A glutamate projects from a helix of the YafQ family toxin, close to where that helix meets a strand. The toxin, part of a type II toxin-antitoxin system, is our target, and the surface around that glutamate is where we have a nanobody modelled. A model predicts every structure and outcome here, so the effect of each substitution is computed rather than measured.

Here is the target: MTYTVHTTSKFERDIKRCKKRHLDINLLLETVEILKNTGSLPSQYHPHKLSGKYAGLWECHIQGDWLLIWSQDDTELILLFTDIGTHSDLF

And here is the starting nanobody: QVQLVETGGGLVQPGGSLRLSCTASGYTFGDYSMNWVRQAPGKGLEWLSGISEDSILIYYVDSVKGRFTISRDNAKNTLYLQMNSLQPDDTAVYFCARAPFFSTSIKAMDYWGQGTQVTVSS

In silico complex, binder last:
Amino acid sequence: MTYTVHTTSKFERDIKRCKKRHLDINLLLETVEILKNTGSLPSQYHPHKLSGKYAGLWECHIQGDWLLIWSQDDTELILLFTDIGTHSDLF
Amino acid sequence: QVQLVETGGGLVQPGGSLRLSCTASGYTFGDYSMNWVRQAPGKGLEWLSGISEDSILIYYVDSVKGRFTISRDNAKNTLYLQMNSLQPDDTAVYFCARAPFFSTSIKAMDYWGQGTQVTVSS
Repeated sequence: MTYTVHTTSKFERDIKRCKKRHLDINLLLETVEILKNTGSLPSQYHPHKLSGKYAGLWECHIQGDWLLIWSQDDTELILLFTDIGTHSDLF
Repeated sequence: QVQLVETGGGLVQPGGSLRLSCTASGYTFGDYSMNWVRQAPGKGLEWLSGISEDSILIYYVDSVKGRFTISRDNAKNTLYLQMNSLQPDDTAVYFCARAPFFSTSIKAMDYWGQGTQVTVSS
């Protein structure tokens, strides 16, 4: 089962910021690959649903304080990546 | 006036290689994600690979992973697809396509080239 992957303009701006701050982009790409192929993440990523500002979206930990936020539609098999950054960047 | 022009197609033997190019004009090339899509005879469109404007996001459909390499040169307004280990199943018209954001879905693509024919045959 393979999901289609989409990004937003916000996510693409976030990635540029994270790359300049030396986030290991390969870890991001590995995380996205797992989600694309299976729709779920191993527990070490601590995936969970968010509330409040990001209600209905998912969050996981890529590396240390770096967080990835996305929406997931399991019926249409769609992943939409909306945000990446540290906790203080996003909240 | 967005134009995408694919070149580099042709006839090649199984196991051979080809490099496709897509020259873009009429827009700021470096602001958009770019994609390769193919259509085999009698088949629908198949998304193959996409690359974000800064080349950070690069993805391939499983059937071409390890054989095809997408790249771009934003200074030359050109998208590339290096195709190695070609097999008869790779015979298709190959299109480049533009998207406003990175997406692996052909529905997100807003402009398309006319395509270039790739034929893999002994």

Numbering runs sequentially along each chain, without an antibody scheme. At the start, the binder's CDR3 lies along the target strand from Thr4 to Thr7, and its backbone hydrogen bonds to our glutamate, Glu12. CDR2 faces the target's helices, including Ile15, Lys16, Leu29 and Val32. We compare each round with the current lead, the best design so far.

## Round 1: Y59F

We begin with Y59F in CDR2, and computed binding goes up sharply. The tyrosine rests against the target's Leu29, Val32 and Lys36 and hydrogen bonds to the Leu29 backbone. Phenylalanine keeps only the packing with Leu29 and Val32. Why would losing a hydrogen bond help? Perhaps that bond does not repay the cost of taking a hydroxyl out of water and into a largely nonpolar patch. This design becomes the current lead.

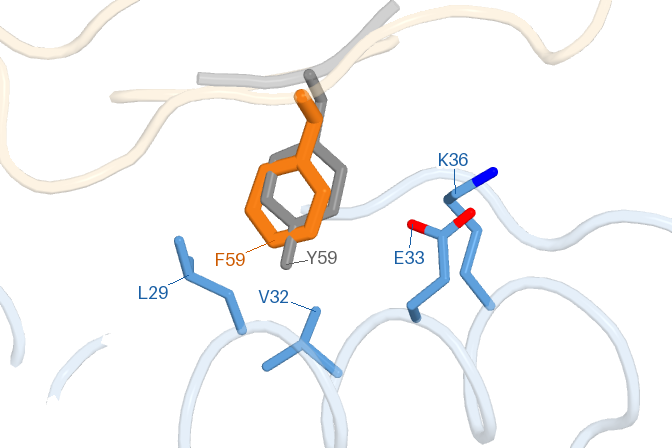
Y59F, with the old side chain in gray, the new one in orange, and the target's Leu29, Val32, Glu33 and Lys36 in blue. Here and below, any dashes link polar atoms that lie close in one sampled model; the text follows the consensus of the predictions, so the two can differ.

## Round 2: S105N

S105N, in CDR3, gives a poorer predicted binder. Serine and asparagine both lie against the target's Thr4, so the contacts do not explain the difference. We keep Ser105.

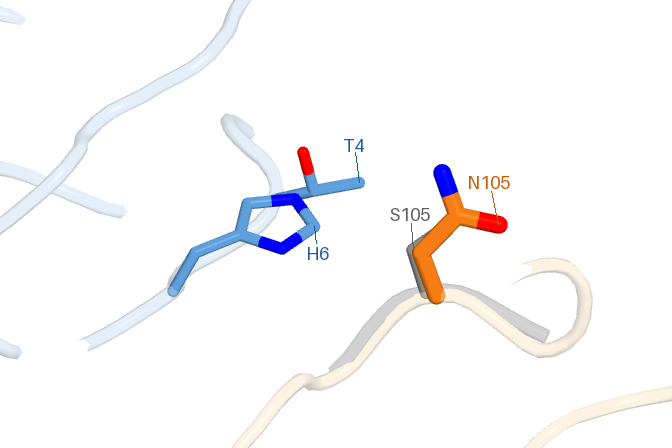
S105N beside the target's Thr4 and His6.

## Round 3: D54W and F102S

Next come D54W in CDR2 and F102S in CDR3, and the pair is computed to be unfavorable. Tryptophan leans on the target's Lys16, as aspartate does. Ser102 preserves the backbone hydrogen bonds to the target's Thr7 and Glu12 and adds a side-chain bond to Glu12, but loses the ring's contact with Val5. Packing also shifts at binder positions 59, 101 and 105. The lost nonpolar contact may matter, though we cannot separate the substitutions, and neither is kept.

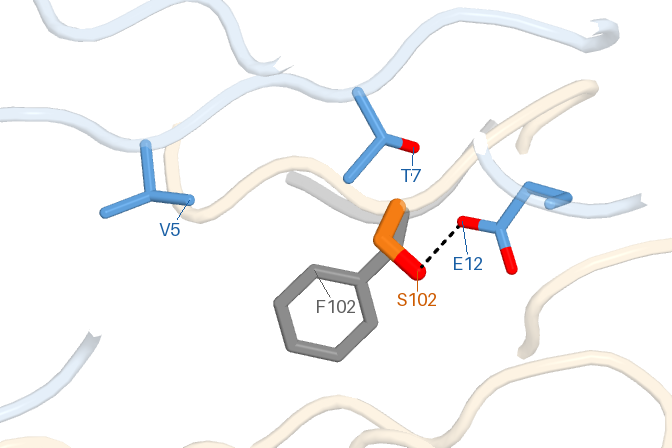
F102S with the target's Val5, Thr7 and Glu12.

## Round 4: D54K

With D54K alone, computed binding goes down steeply. Aspartate sits against the target's Lys16, whereas lysine hardly reaches it. The binder also loses the salt bridge from its Glu53 to Lys16, and the contact from its Ser105 to Thr4. A positive charge at this spot plausibly repels Lys16 and unsettles its surroundings. Asp54 stays.

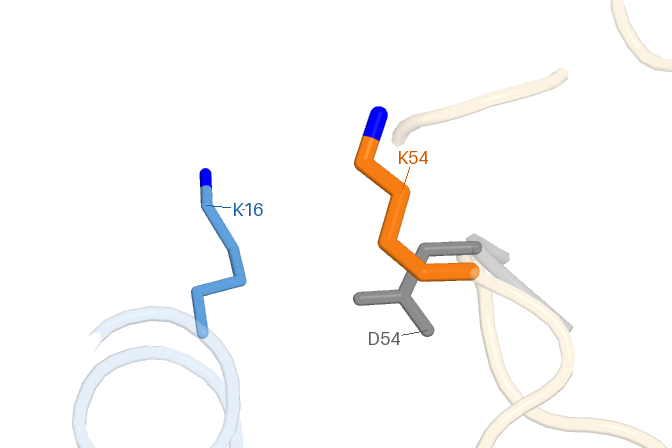
D54K next to the target's Lys16.

## Round 5: L57T and S103E

Combining L57T in CDR2 with S103E in CDR3 makes a far poorer predicted binder. In the current lead, Leu57 touches the target's Ile15, while Ser103 both contacts and hydrogen bonds to its His6. After the change, the nanobody cannot be placed reliably, so we have no new contacts to interpret. Either substitution could be responsible, and we drop both.

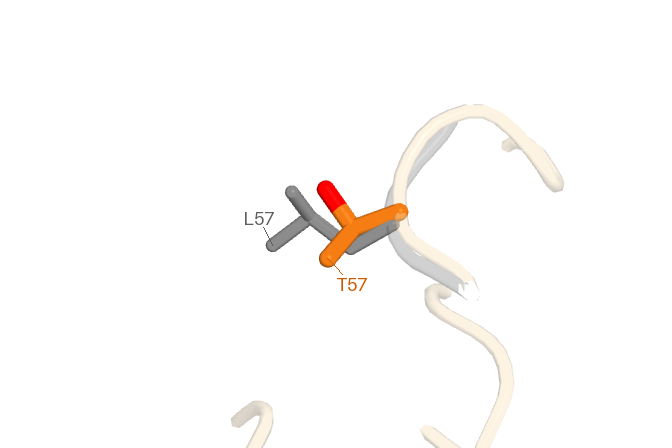
L57T, with the old binder laid onto the new pose and no target residue near enough to draw.

## Round 6: E53Y

E53Y, in CDR2, leaves computed binding about where it is. The binder's glutamate has mixed company: it forms a salt bridge with the target's Lys16 but sits near the negative Glu12. Tyrosine gives up both charge interactions and rests on Glu12. Losing an attraction and a repulsion together may roughly cancel. The current lead keeps Glu53.

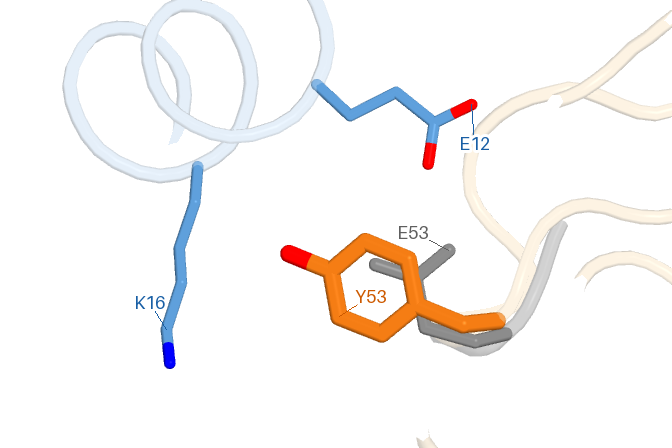
E53Y with the target's Glu12 and Lys16.

## Round 7: L57Y

The L57Y variant is expected to be a much weaker binder. We go from a leucine nestled against the target's Ile15 to a complex with no dependable arrangement. A larger side chain with a polar tip may fit this hydrophobic spot badly, but we have no contacts to confirm that. Leucine remains.

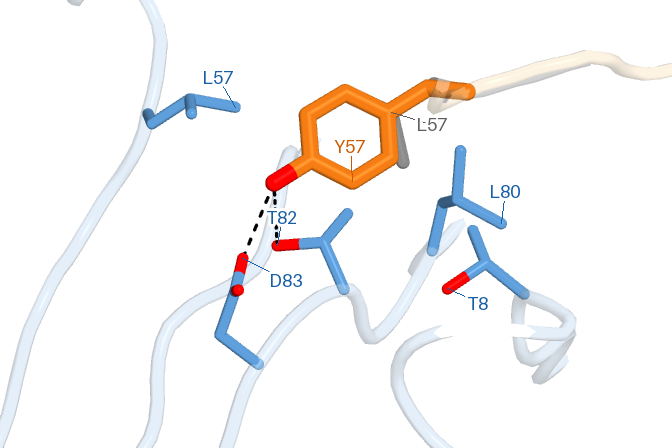
L57Y, with the old binder laid onto the new pose, and the target's own Thr8, Leu57, Leu80, Thr82 and Asp83.

## Round 8: F101S and K107E

Now we make F101S and K107E, both in CDR3, and the result is computed to be neutral. Phe101 lies against the target's Ser9, while serine only grazes Thr7, Thr8, Ser9 and Glu12. Binder position 107 has no lasting contact with the target in either form. The ring at 101 therefore seems to contribute little, unless the substitutions offset each other. Neither goes forward.

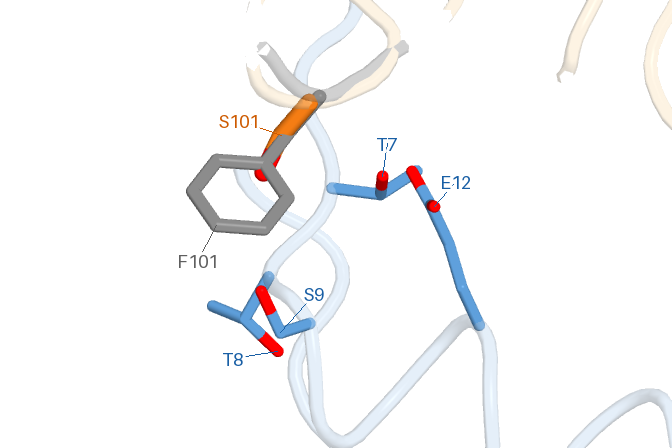
F101S near the target's Thr7, Thr8, Ser9 and Glu12.

## Round 9: F59I and F102D

F59I together with F102D sends computed binding far down. In the current lead, Phe59 covers the target's Leu29 and Val32, and Phe102 covers Val5 and Thr7 while its backbone bonds to Thr7 and Glu12. The variant's placement is too uncertain to read. An aspartate near Glu12 could be repelled, and isoleucine could be the wrong shape for 59, but neither idea is tested alone. Both rings stay.

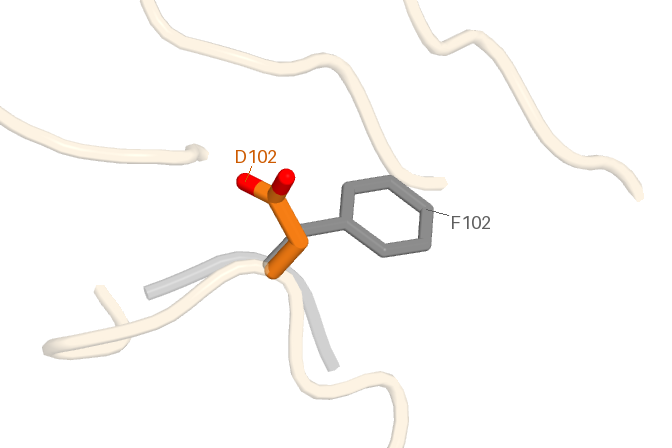
F102D, with the old binder overlaid on the new pose and no target residue within drawing distance.

## Round 10: L57P

L57P is computed to be strongly unfavorable. Again we trade leucine's contact with the target's Ile15 for a complex that cannot be modelled with confidence. Proline has less reach and restricts the backbone, so it may disturb both the packing and the shape of CDR2. We set it aside.

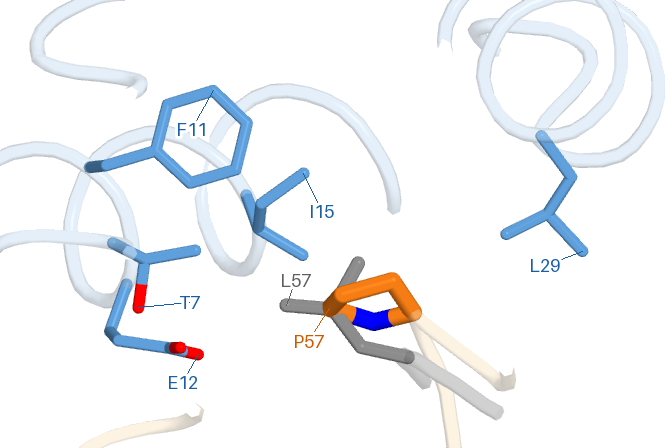
L57P with the target's Thr7, Phe11, Glu12, Ile15 and Leu29.

## Round 11: F59M

F59M gives us a better predicted binder. Where phenylalanine meets the target's Leu29 and Val32, methionine keeps Val32 and exchanges Leu29 for Val5 and Lys36. It thus spans helix and strand. A likely reading is that a flexible, nonpolar chain follows this surface more closely than a rigid ring can. Met59 enters the current lead.

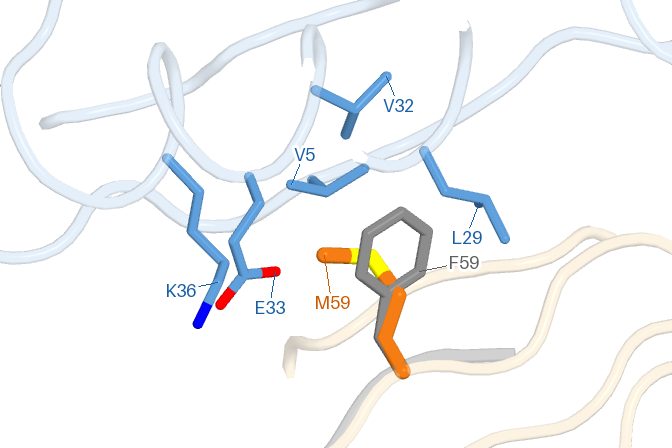
F59M among the target's Val5, Leu29, Val32, Glu33 and Lys36.

## Round 12: L57W

With L57W, computed binding goes down. Leucine contacts the target's Ile15, and tryptophan extends that to Thr7, Phe11, Leu28, Leu29 and Val32. Notice that the contacts alone would suggest the opposite outcome. Fitting such a large ring may carry a cost that the wider footprint does not repay. We stay with Leu57.

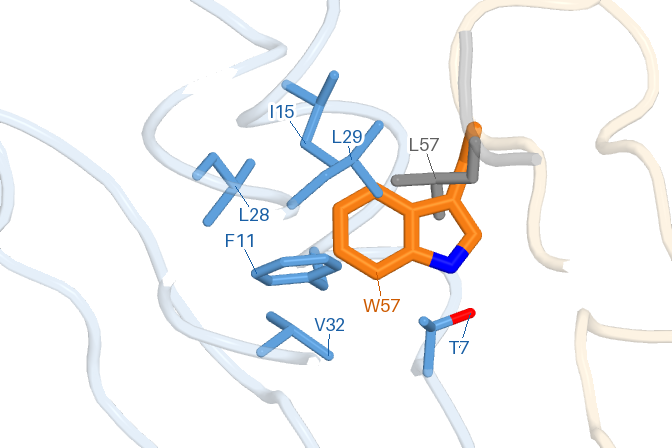
L57W against the target's Thr7, Phe11, Ile15, Leu28, Leu29 and Val32.

## Round 13: E53K

The charge reversal E53K is computed to be favorable. The binder loses its salt bridge to the target's Lys16, along with the like-charge pairing with Glu12, which the new lysine only brushes. Recall that tyrosine also removes both interactions and gains nothing. So the positive charge itself may help, through a loose attraction to Glu12, although no salt bridge appears. We carry Lys53 forward.

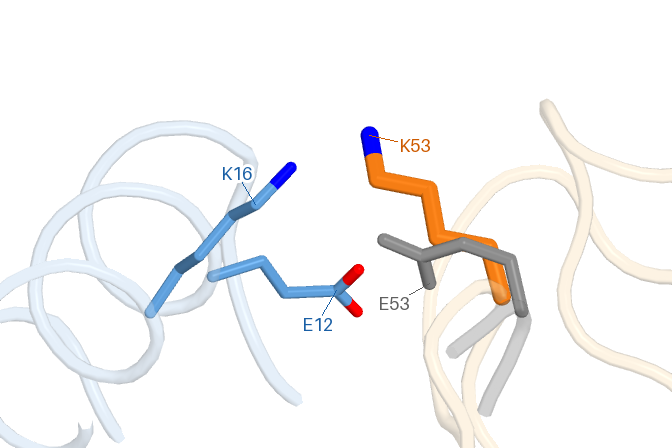
E53K beside the target's Glu12 and Lys16.

## Round 14: D54Y and F101S

Pair D54Y with F101S, and computed binding is essentially unchanged. Asp54 now only skims the target's Lys16, and tyrosine makes fuller contact with it. Serine at 101 again replaces packing on the target's Ser9 with glancing contacts nearby. Both changes may be harmless, or a gain may hide a loss. The current lead stands.

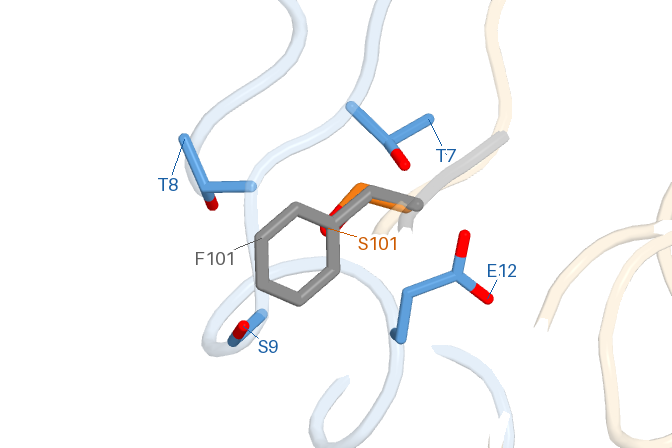
F101S alongside the target's Thr7, Thr8, Ser9 and Glu12.

## Round 15: M59D

M59D produces a much poorer predicted binder. Methionine's packing against the target's Val5, Val32 and Lys36 disappears. Aspartate forms a salt bridge with Lys36 but also lands near the target's Glu33, and elsewhere the binder's Phe101 comes away from Ser9. The salt bridge apparently cannot make up for lost hydrophobic contact and a neighboring negative charge. We retain methionine.

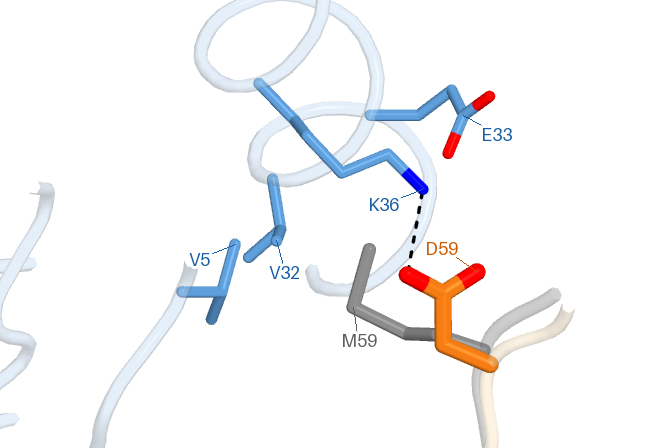
M59D with the target's Val5, Val32, Glu33 and Lys36.

## Round 16: F101E and S103G

With F101E and S103G in CDR3, the nanobody is expected to be a stronger binder. In place of a ring resting on the target's Ser9, Glu101 hydrogen bonds to that serine and lies along Thr7 and Thr8. Gly103 gives up serine's hydrogen bond and packing with the target's His6, leaving only faint contact with Val5 and His6. A carboxylate may suit this hydroxyl-rich stretch, and glycine may let the loop relax. The credit belongs to the pair, and both join the current lead.

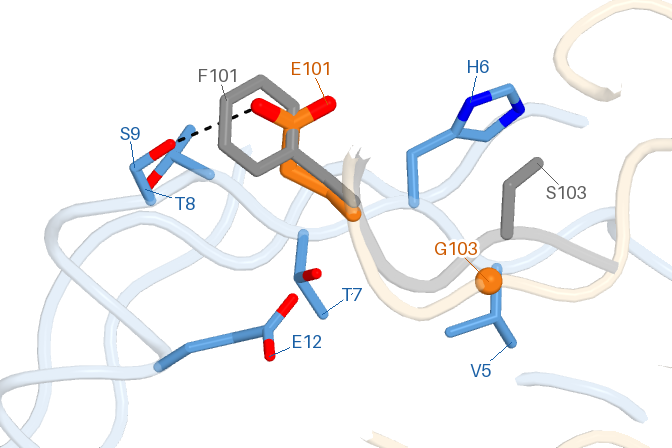
F101E and S103G along the target's Val5, His6, Thr7, Thr8, Ser9 and Glu12.

## Round 17: M59Y and K107D

M59Y with K107D is computed to be highly unfavorable. Methionine, which now touches the target's Val32, Glu33 and Lys36, gives way to the original tyrosine, with its packing on Leu29, Val32 and Lys36 and its bond to the Leu29 backbone. Binder position 107 still has no regular partner, but Thr104 and Ser105 lose their packing against the target's Val5 and Thr4, respectively. Round 1 makes tyrosine the likelier cause, though Asp107 may contribute. We keep neither.

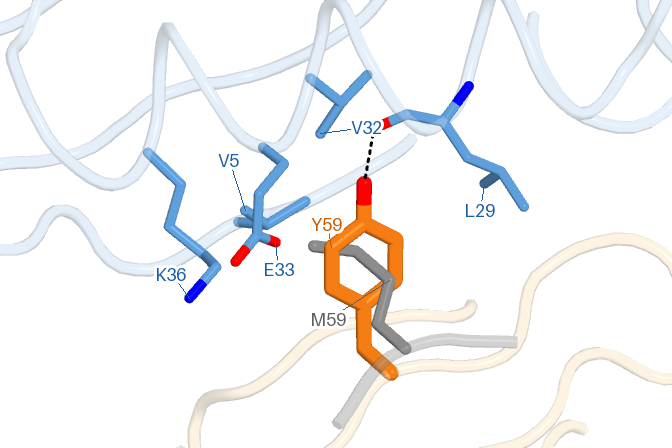
M59Y near the target's Val5, Leu29, Val32, Glu33 and Lys36.

## Round 18: I58L and T104Y

When we make I58L in CDR2 and T104Y in CDR3, computed binding falls a long way. Ile58 scarcely meets the target's Leu29, whereas Thr104 grips its Val5 through packing and through hydrogen bonds from both backbone and side chain. The variant has no trustworthy position on the target. Losing the threonine is the more obvious suspect, but it is not isolated, and both substitutions are discarded.

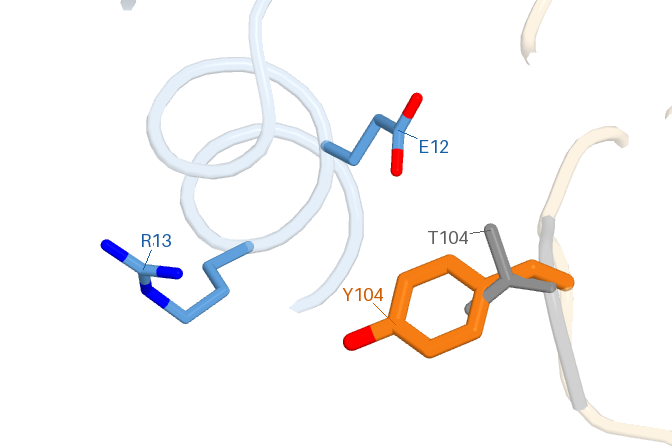
T104Y, with the old binder superimposed on the new pose, and the target's Glu12 and Arg13.

## What this target wants

The best design overall comes from round 16. It differs from the start by E53K, Y59M, F101E and S103G, and it is a far better predicted binder, with a confidently modelled interface.

Here is its sequence: QVQLVETGGGLVQPGGSLRLSCTASGYTFGDYSMNWVRQAPGKGLEWLSGISKDSILIMYVDSVKGRFTISRDNAKNTLYLQMNSLQPDDTAVYFCARAPEFGTSIKAMDYWGQGTQVTVSS

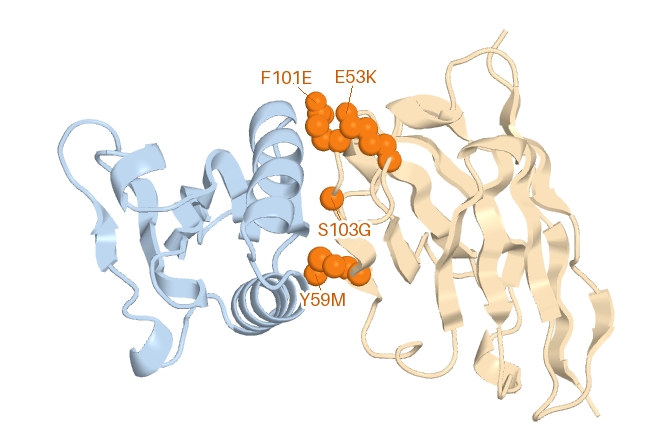
The whole final complex, with the target in pale blue, the binder in pale orange, and the side chains that differ from the start as orange spheres.

Along the target's strand, the predictions favor a CDR3 that pairs backbone to backbone, with binder Phe102 opposite Thr7 and Thr104 opposite Val5. The Phe102 backbone also bonds to Glu12, and Ser105 rests on Thr4. Every variant that replaces one of these binder residues fares worse, although only Ser105 is changed alone. Position 101 appears not to need a ring, and a glutamate bonding to the target's Ser9 is favored in company with glycine at 103.

Over the helices, the predictions favor nonpolar side chains of suitable shape. At binder position 59, facing Val32, methionine does best and phenylalanine next, while tyrosine and aspartate are ones to avoid. At 57, leucine is preferred to tyrosine, proline and tryptophan, even though it is not among the final design's main contacts. The binder's Ile56, against Ile15, Lys16, Lys19 and Ile25, and its framework Lys65, bridging to Glu33, also carry the interface, but are never varied.

Finally, the predictions are particular about where charge goes. Lysine is favored at binder position 53, near the target's Glu12, yet strongly disfavored when tried next door at 54, facing Lys16. And an added hydrogen bond, salt bridge or larger ring is not enough on its own, since each turns up here in a poorer predicted binder.